A phenylalanine set in a loop is the most distinctive residue of this site on the NERD domain-containing protein of Lactobacillus crispatus. Beyond it lie a second, more polar loop and an N-terminal helix that mixes leucines with arginines. The binder is an 82-residue minibinder that meets this surface with its first two helices. Nothing here is measured in the lab: every structure and every effect is a computed prediction.

Target sequence: MKRKLSILIKELRNERELPKIKERILEKGKRPVGINKDFGKDMRTKYLIDNEKKIPHEIDLFYKKDDTLIIYDLKDYEIPFSLAALSKVKKKLNGEAGKLLRLKKLILENIDCFIEAIGFEFNKVNVGILLTRDINNVSNACGVDVLAIQEFNDHIGEYI

Starting binder: HSTSIQNAEFQVLDLADITIVLKKVKSKKMIRMVVDKQRGRTQLWHKALDQYAAQNPEDAAEVERIKAQMLENLARMEALLN

Predicted structure:
């Protein structure tokens, strides 16, 4: 039950937030962009991801920036009111960043497969985490960009 | 770094969103556990918002509006226990 509730809450929030982000990206010009991409629907792509355990096969947001595939996962952590709670958020972010870096490596090593799965050409990949809430002191998680949606929206020309 | 009004507004939305999801939950025990957590989080937000308003008096009316919205949405969630 606890696991089912958290899944339903995540689905509701993704359903609300991701279309808004996609719309804002498209407001700045037509470009390849998508939300809720499941790489595991293609049999070859699924096989590659399943063999690289702990790599996510579903991503929340992607778009093309020049020749780069940009990938973000959306995370909705409650604001931490203690150092212990902040430490738990940082630990979760480090784990998620590791999964994203492995996905980046897998994509670059199998680029033609992923170009076919996503439907446009690219030769670079950047991965990052978007936070629904602005949590201070987490921006340096494990070599991926971690930023709040507010920062993304306010400076969107720098990110797309 | 200080608490922002925008982050507090996410608590207002959380209370509403969680209530929508809780309407699909059959277990009163699970509903009570979630309500107790959200009541505690709302109390923490009220304290943080009071501190923010003390240092940013121009936002005091907006802070009181947000605090009231949190209480209204929490009450709707608590009503699921009746």
């Amino acid at each position: 039950m606890k696991r089912k509730l958290s899944i339903l809450i995540k689905e509701l929030r993704n359903e609300r937030e991701l279309p808004k982000i996609k719309e804002r990206i498209l407001e700045k010009g037509k470009r390849p962009v998508g939300i809720n991409k499941d790489f595991g629907k293609d049999m070859r792509t699924k096989y590659l991801i399943d063999n690289e355990k702990k790599i996510p096969h579903e991503i929340d947001l992607f778009y093309k920036k020049d020749d780069t595939l940009i990938i973000y996962d959306l995370k909705d952590y409650e604001i931490p009111f203690s150092l212990a709670a902040l430490s738990k958020v940082k630990k979760k972010l480090n784990g998620e960043a590791g999964k994203l870096l492995r996905l980046k490596k897998l994509i670059l090593e199998n680029i033609d497969c992923f170009i076919e799965a996503i439907g446009f050409e690219f030769n670079k990949v950047n991965v990052g985490i978007l936070l629904t809430r602005d949590i201070n002191n987490v921006s340096n998680a494990c070599g991926v960009d971690v930023l709040a949606i507010q920062e993304f929206n306010d400076h969107i020309g720098e990110y797309i | 770094h200080s608490t922002s009004i925008q982050n507090a507004e996410f608590q207002v939305l959380d209370l509403a969103d969680i209530t929508i999801v809780l309407k699909k939950v059959k277990s009163k025990k699970m509903i009570r556990m979630v309500v107790d957590k959200q009541r505690g989080r709302t109390q923490l937000w009220h304290k943080a918002l009071d501190q923010y308003a003390a240092q940013n008096p121009e936002d005091a009316a907006e802070v009181e509006r947000i605090k009231a919205q949190m209480l209204e949405n929490l009450a709707r969630m608590e009503a699921l226990l009746n």

All mutations are in the binder, and each mutant is built on and compared with the baseline, the best design up to that point.

## Mutant 1: D17E, V21F, Q38I

The D17E, V21F, Q38I variant is dropped, as it is predicted to bind worse. In the baseline, binder D17 forms a salt bridge with target R16, binder V21 nestles among target L5, L8 and I9, and binder Q38 grazes target E78. The mutant cannot be placed reliably, so its contacts are unknown. A rigid ring at position 21 may fit poorly against the target helix.

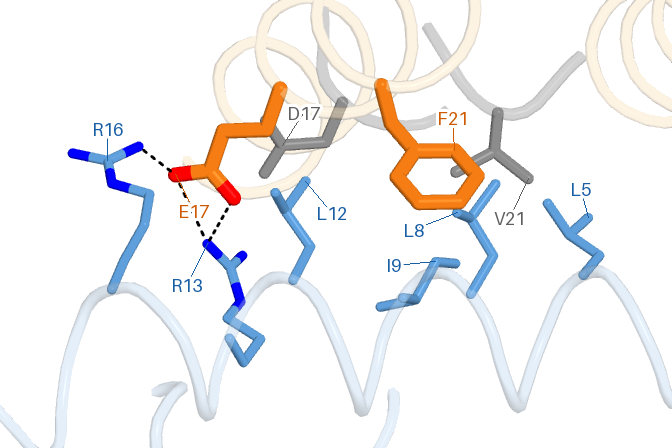
D17E and V21F beside target L5, I9, L12 and R16, with old side chains in gray, new ones in orange and target residues in blue. The close-ups each come from a single predicted structure, whose polar contacts are dashed; some don't hold up in repeat predictions, and the text doesn't count them.

## Mutant 2: F10W, R41L

If F10W and R41L are introduced, predicted binding stays about the same, and neither is kept. Binder W10 retains the phenylalanine's contacts with target T132 and R133, reaches target E17 and hydrogen-bonds to the T132 backbone. Binder L41 still touches target E78 but loses the arginine's salt bridge to it, along with the hydrogen bond to the target I79 backbone and the contact with target F81. Gains and losses may cancel.

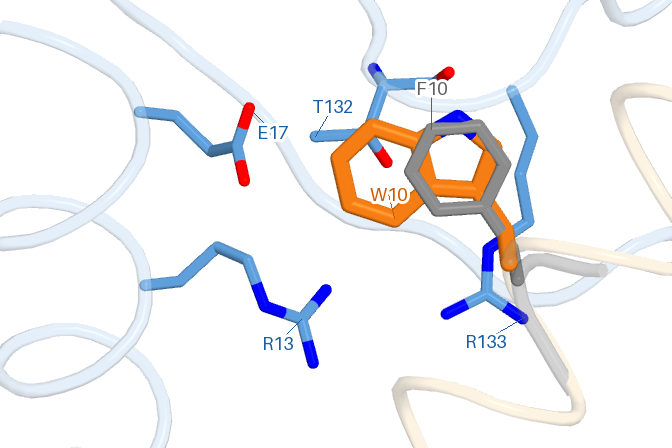
F10W beside target R13, E17, T132 and R133.

## Mutant 3: V21F, L22E

For V21F with L22E, binding is expected to fall, so the baseline stands. Binder V21 sits against target L5, L8 and I9, with binder L22 just brushing L5. No dependable pose emerges for the mutant. This second loss involving F21 casts suspicion on the ring, though a new charge beside a hydrophobic patch could also be responsible.

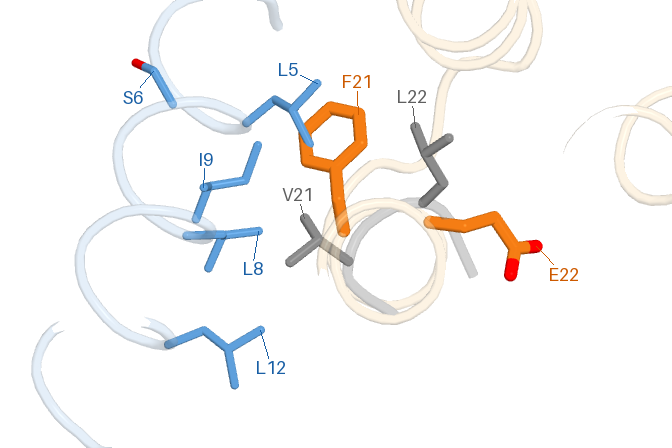
V21F and L22E laid onto the baseline pose, near target L5, L8, I9 and L12.

## Mutant 4: Q6N, D14E

Q6N and D14E render the binder neither more nor less potent in the prediction, and the pair is set aside. Binder N6 hydrogen-bonds to target Q150 as the glutamine does. Binder E14, like the aspartate, pairs with target R13 and R133 while lying close to the like charges of target D76 and E78. Binder F10 and Q11 pick up contacts with those arginines, but the balance of charges looks unchanged.

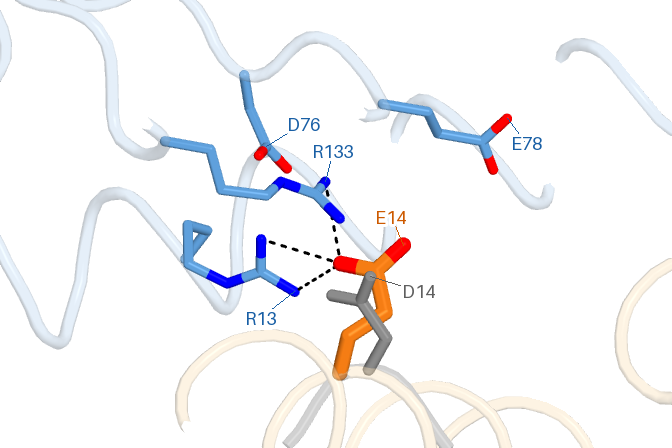
D14E among target R13, D76, E78 and R133.

## Mutant 5: F10L, M30K, R41K

The F10L, M30K, R41K variant is predicted to bind worse and is discarded. In the baseline, binder F10 lies against target T132 and R133, binder M30 meets target M1, and binder R41 links target E78 to the I79 backbone. The mutant's placement is uncertain. Lysine keeps arginine's charge but lacks its broad hydrogen-bonding head, one possible cost alongside poorer packing at the other positions.

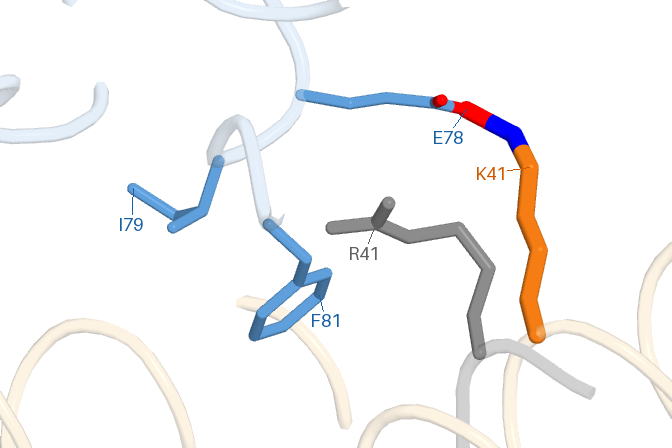
R41K beside target E78, I79 and F81.

## Mutant 6: V21L, V25E, W45F

With V21L, V25E and W45F introduced, modelled binding is roughly unchanged, and the baseline stays. Binder L21 covers target L5, L8 and I9 as valine does, and binder F45 keeps the tryptophan's contacts with target I79 and F81. Binder position 25 trades a glancing touch on target L5 for a hydrogen bond to the target M1 backbone, while binder M30 lets go of M1. Both hydrophobic swaps appear tolerated.

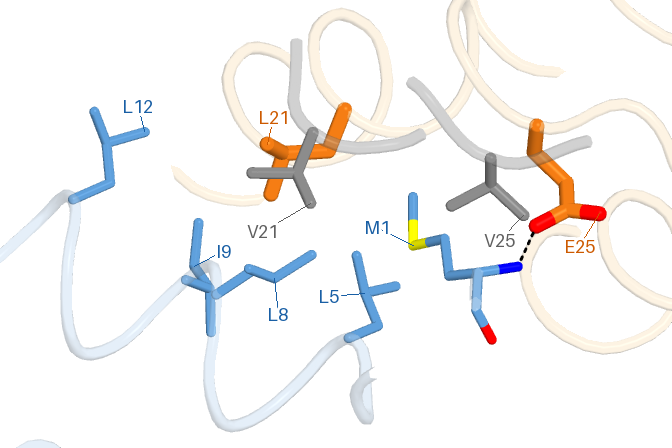
V21L and V25E near target M1, L5, L8, I9 and L12.

## Mutant 7: F10N, D14E

For F10N with D14E, binding is expected to rise sharply, and this becomes the baseline. Where binder F10 rests on target T132 and R133, N10 hydrogen-bonds to the backbone of target D134. Binder E14 keeps the salt bridges to target R13 and R133, adds packing against target I79, and no longer sits close to target D76 and E78. The whole pose shifts, bringing binder Q6 and N7 onto target N136.

A small amide may let helix 1 settle along the loop backbone, so that the glutamate reaches the arginines with less repulsion. Since D14E brings no gain alongside Q6N, the benefit probably comes from F10N or from the combination.

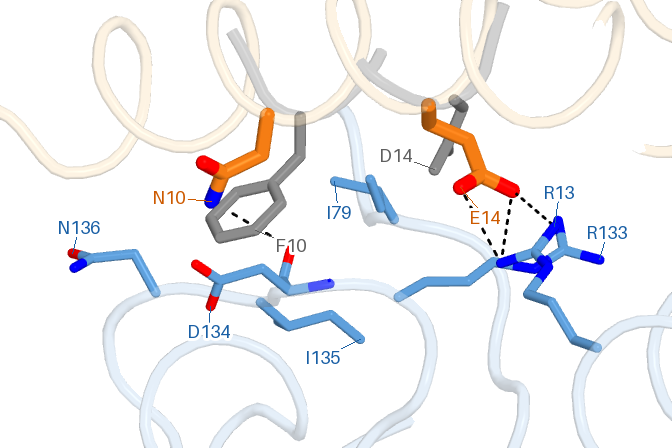
D14E and F10N, with the old binder laid onto the new pose, near target R13, I79, R133, D134 and N136.

## Mutant 8: T3Q, Q11F, L44E

T3Q, Q11F and L44E render the binder far less potent in the prediction and are dropped. Binder position 3 moves its hydrogen bond from target N136 to N137, and binder F11 firms up a faint contact with target I79. Binder E44 still meets target F81, but now offers a carboxylate to a ring better suited by leucine. That mismatch may explain the loss, as may the broken salt bridge between binder E14 and target R13, despite new contacts elsewhere.

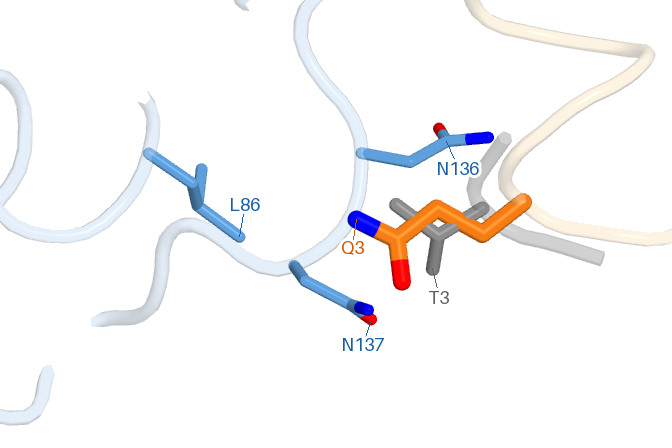
T3Q beside target L86, N136 and N137.

## Mutant 9: I18M, V25A, Q38A

The I18M, V25A, Q38A variant is rejected, with much weaker predicted binding. Binder I18 only skims target R13, whereas M18 reaches target L5 and I9. Binder positions 25 and 38 make little or no contact before or after. The pose moves, taking binder Q6 and N7 off target N136 and returning N7 to the target D134 backbone. The new packing may come at the expense of alignment along the polar loop.

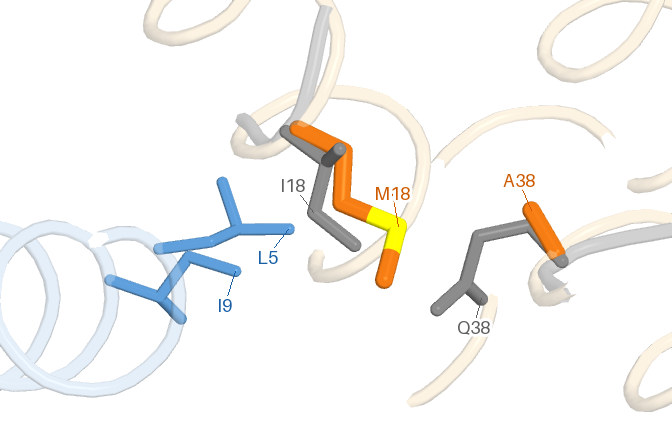
I18M and Q38A, with the old binder laid onto the new pose and target L5 and I9 drawn.

## Mutant 10: N7Y, V21P

If N7Y and V21P are introduced, binding is predicted to weaken greatly, and both are discarded. Binder N7 fits between target I79 and N136, hydrogen-bonding to the latter's backbone, while binder V21 now touches target L12. The mutant has no trustworthy pose. Tyrosine probably cannot reproduce the amide's close fit, and proline, lacking a backbone NH, may disturb helix 1.

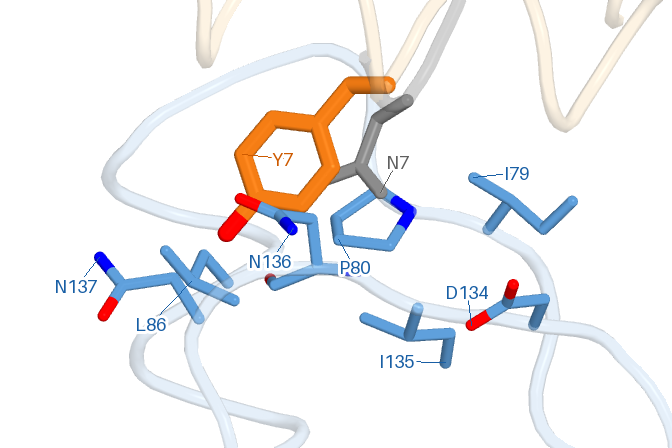
N7Y laid onto the baseline pose, near target I79, P80, D134, I135 and N136.

## Mutant 11: N7V, R41T, A48M

For N7V, R41T and A48M, the model expects binding to fall steeply, so none is kept. The mutations remove the side chains through which binder N7 bonds to target N136 and binder R41 to target E78 and I79. They also add bulk where binder A48 already touches target F81. Without a reliable structure for the complex, lost polar anchors and crowding are both plausible causes.

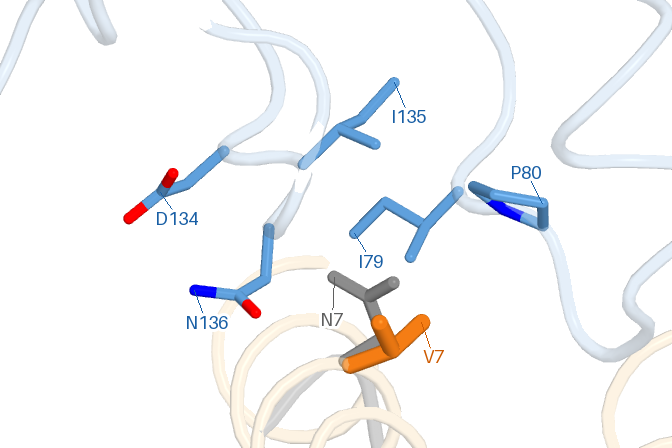
N7V laid onto the baseline pose, near target I79, P80, D134, I135 and N136.

## Mutant 12: S4L, V21L, L44M

S4L, V21L and L44M render the binder more potent in the prediction, and all three enter the baseline. Binder S4 has no lasting contact, but L4 reaches target F81, which binder M44 continues to touch in place of leucine. Binder L21 extends from target L12 to R13 and R16, whose long side chains offer hydrocarbon surface as well as charge. Binder T3 also gains packing against target N137. Fuller hydrophobic coverage at both ends of helix 1 is the likely benefit, though no single mutation can be credited.

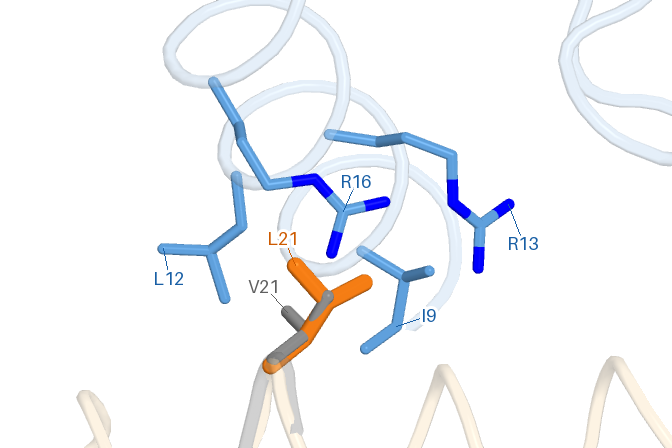
V21L beside target I9, L12, R13 and R16.

## Mutant 13: L4I, L21Q, A48I

The L4I, L21Q, A48I variant is predicted to bind far worse and is dropped. In the baseline, binder L4 and A48 touch target F81, and binder L21 lies across target L12, R13 and R16. The new contacts cannot be assigned with confidence. Isoleucine branches close to the backbone and may fit badly around the ring, while glutamine makes a hydrophobic contact polar.

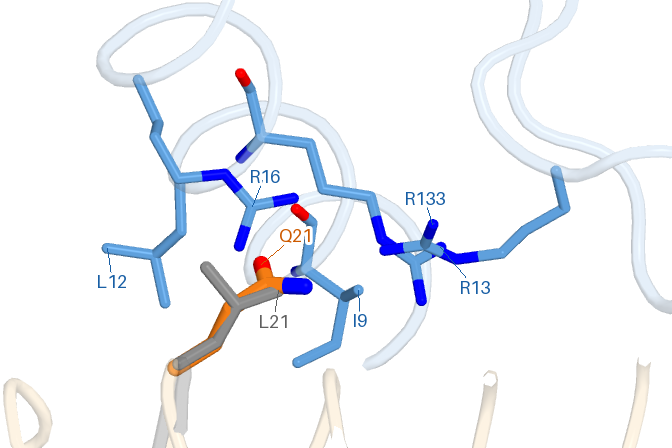
L21Q near target I9, L12, R13, R16 and R133.

## Mutant 14: L22W, M44I

If L22W and M44I are introduced, computed binding weakens sharply, leaving the baseline in place. Binder L22 lies at the margin, near target I9, and binder M44 rests against target F81. The mutant finds no convincing pose, so contacts do not settle the cause. Tryptophan may be too large, or isoleucine may meet the ring less well than leucine and methionine do.

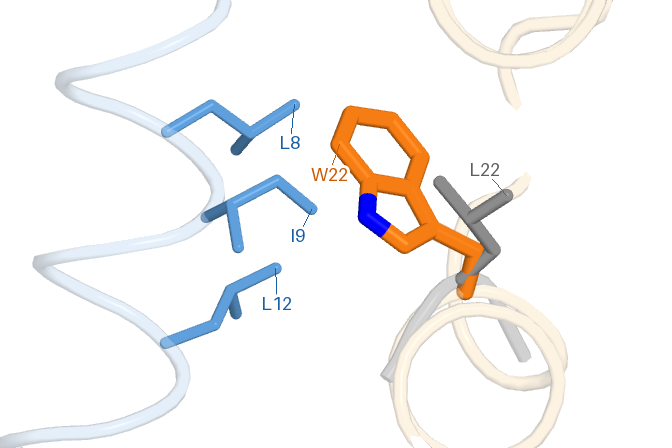
L22W laid onto the baseline pose, near target L8, I9 and L12.

## Mutant 15: E14R, M33F, R41S

For E14R, M33F and R41S, binding is expected to fall a long way, and the set is rejected. Binder E14 pairs with target R13 and R133, binder M33 touches target M1 and L5, and binder R41 holds target E78 and I79. The mutant's binding mode is unresolved. Arginine at position 14 probably repels the glutamate's former partners, and serine is likely too short to replace R41.

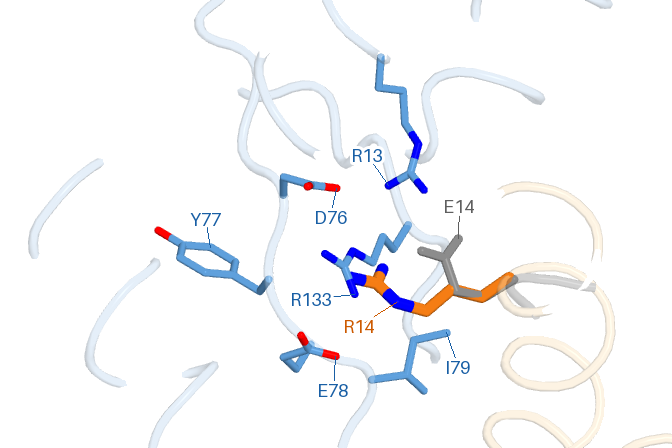
E14R laid onto the baseline pose, among target R13, D76, E78, I79 and R133.

## The resulting design and what the target wants

The best design is mutant 12, which carries S4L, F10N, D14E, V21L and L44M and is predicted to bind far better than the start, with a confidently modelled interface.

Final binder: HSTLIQNAENQVLELADITILLKKVKSKKMIRMVVDKQRGRTQMWHKALDQYAAQNPEDAAEVERIKAQMLENLARMEALLN

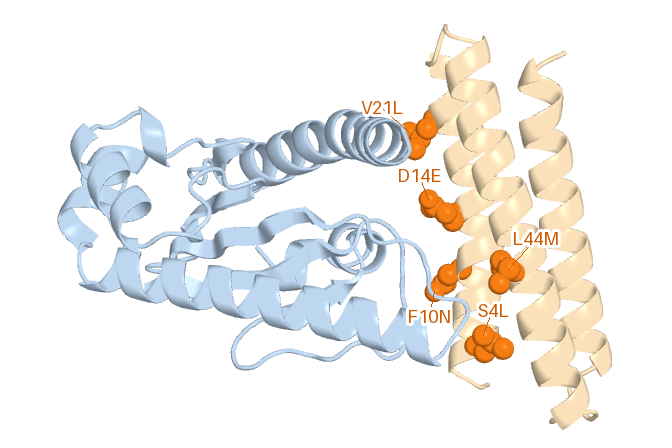
The final complex, with the target in pale blue, the binder in pale orange and side chains that differ from the start as orange spheres.

The predictions favor a hydrophobic collar around target F81, formed by binder L4, M44, W45 and a small A48, with phenylalanine apparently tolerated at 45 in the starting pose. Along target D134 to N136, they favor short amides at binder positions 7 and 10 that hydrogen-bond to the backbone. They also favor matched charges: binder E14 between target R13 and R133, binder D17 against target R13 and R16, and binder K37 and R41 against target E78. On the target's N-terminal helix, an aliphatic residue such as leucine suits binder position 21, supported by binder V25, M30 and M33.

The predictions disfavor mutants that replace binder N7, reverse the charge at 14, put phenylalanine, proline or glutamine at 21, place glutamate or isoleucine at 44, or enlarge A48. Mutants replacing binder L22 or R41 never come out ahead. Every mutation here comes with others, so these preferences are inferences. Added contacts alone are a poor guide, as mutants that gain some while loosening the hold on target N136 are predicted to bind much worse.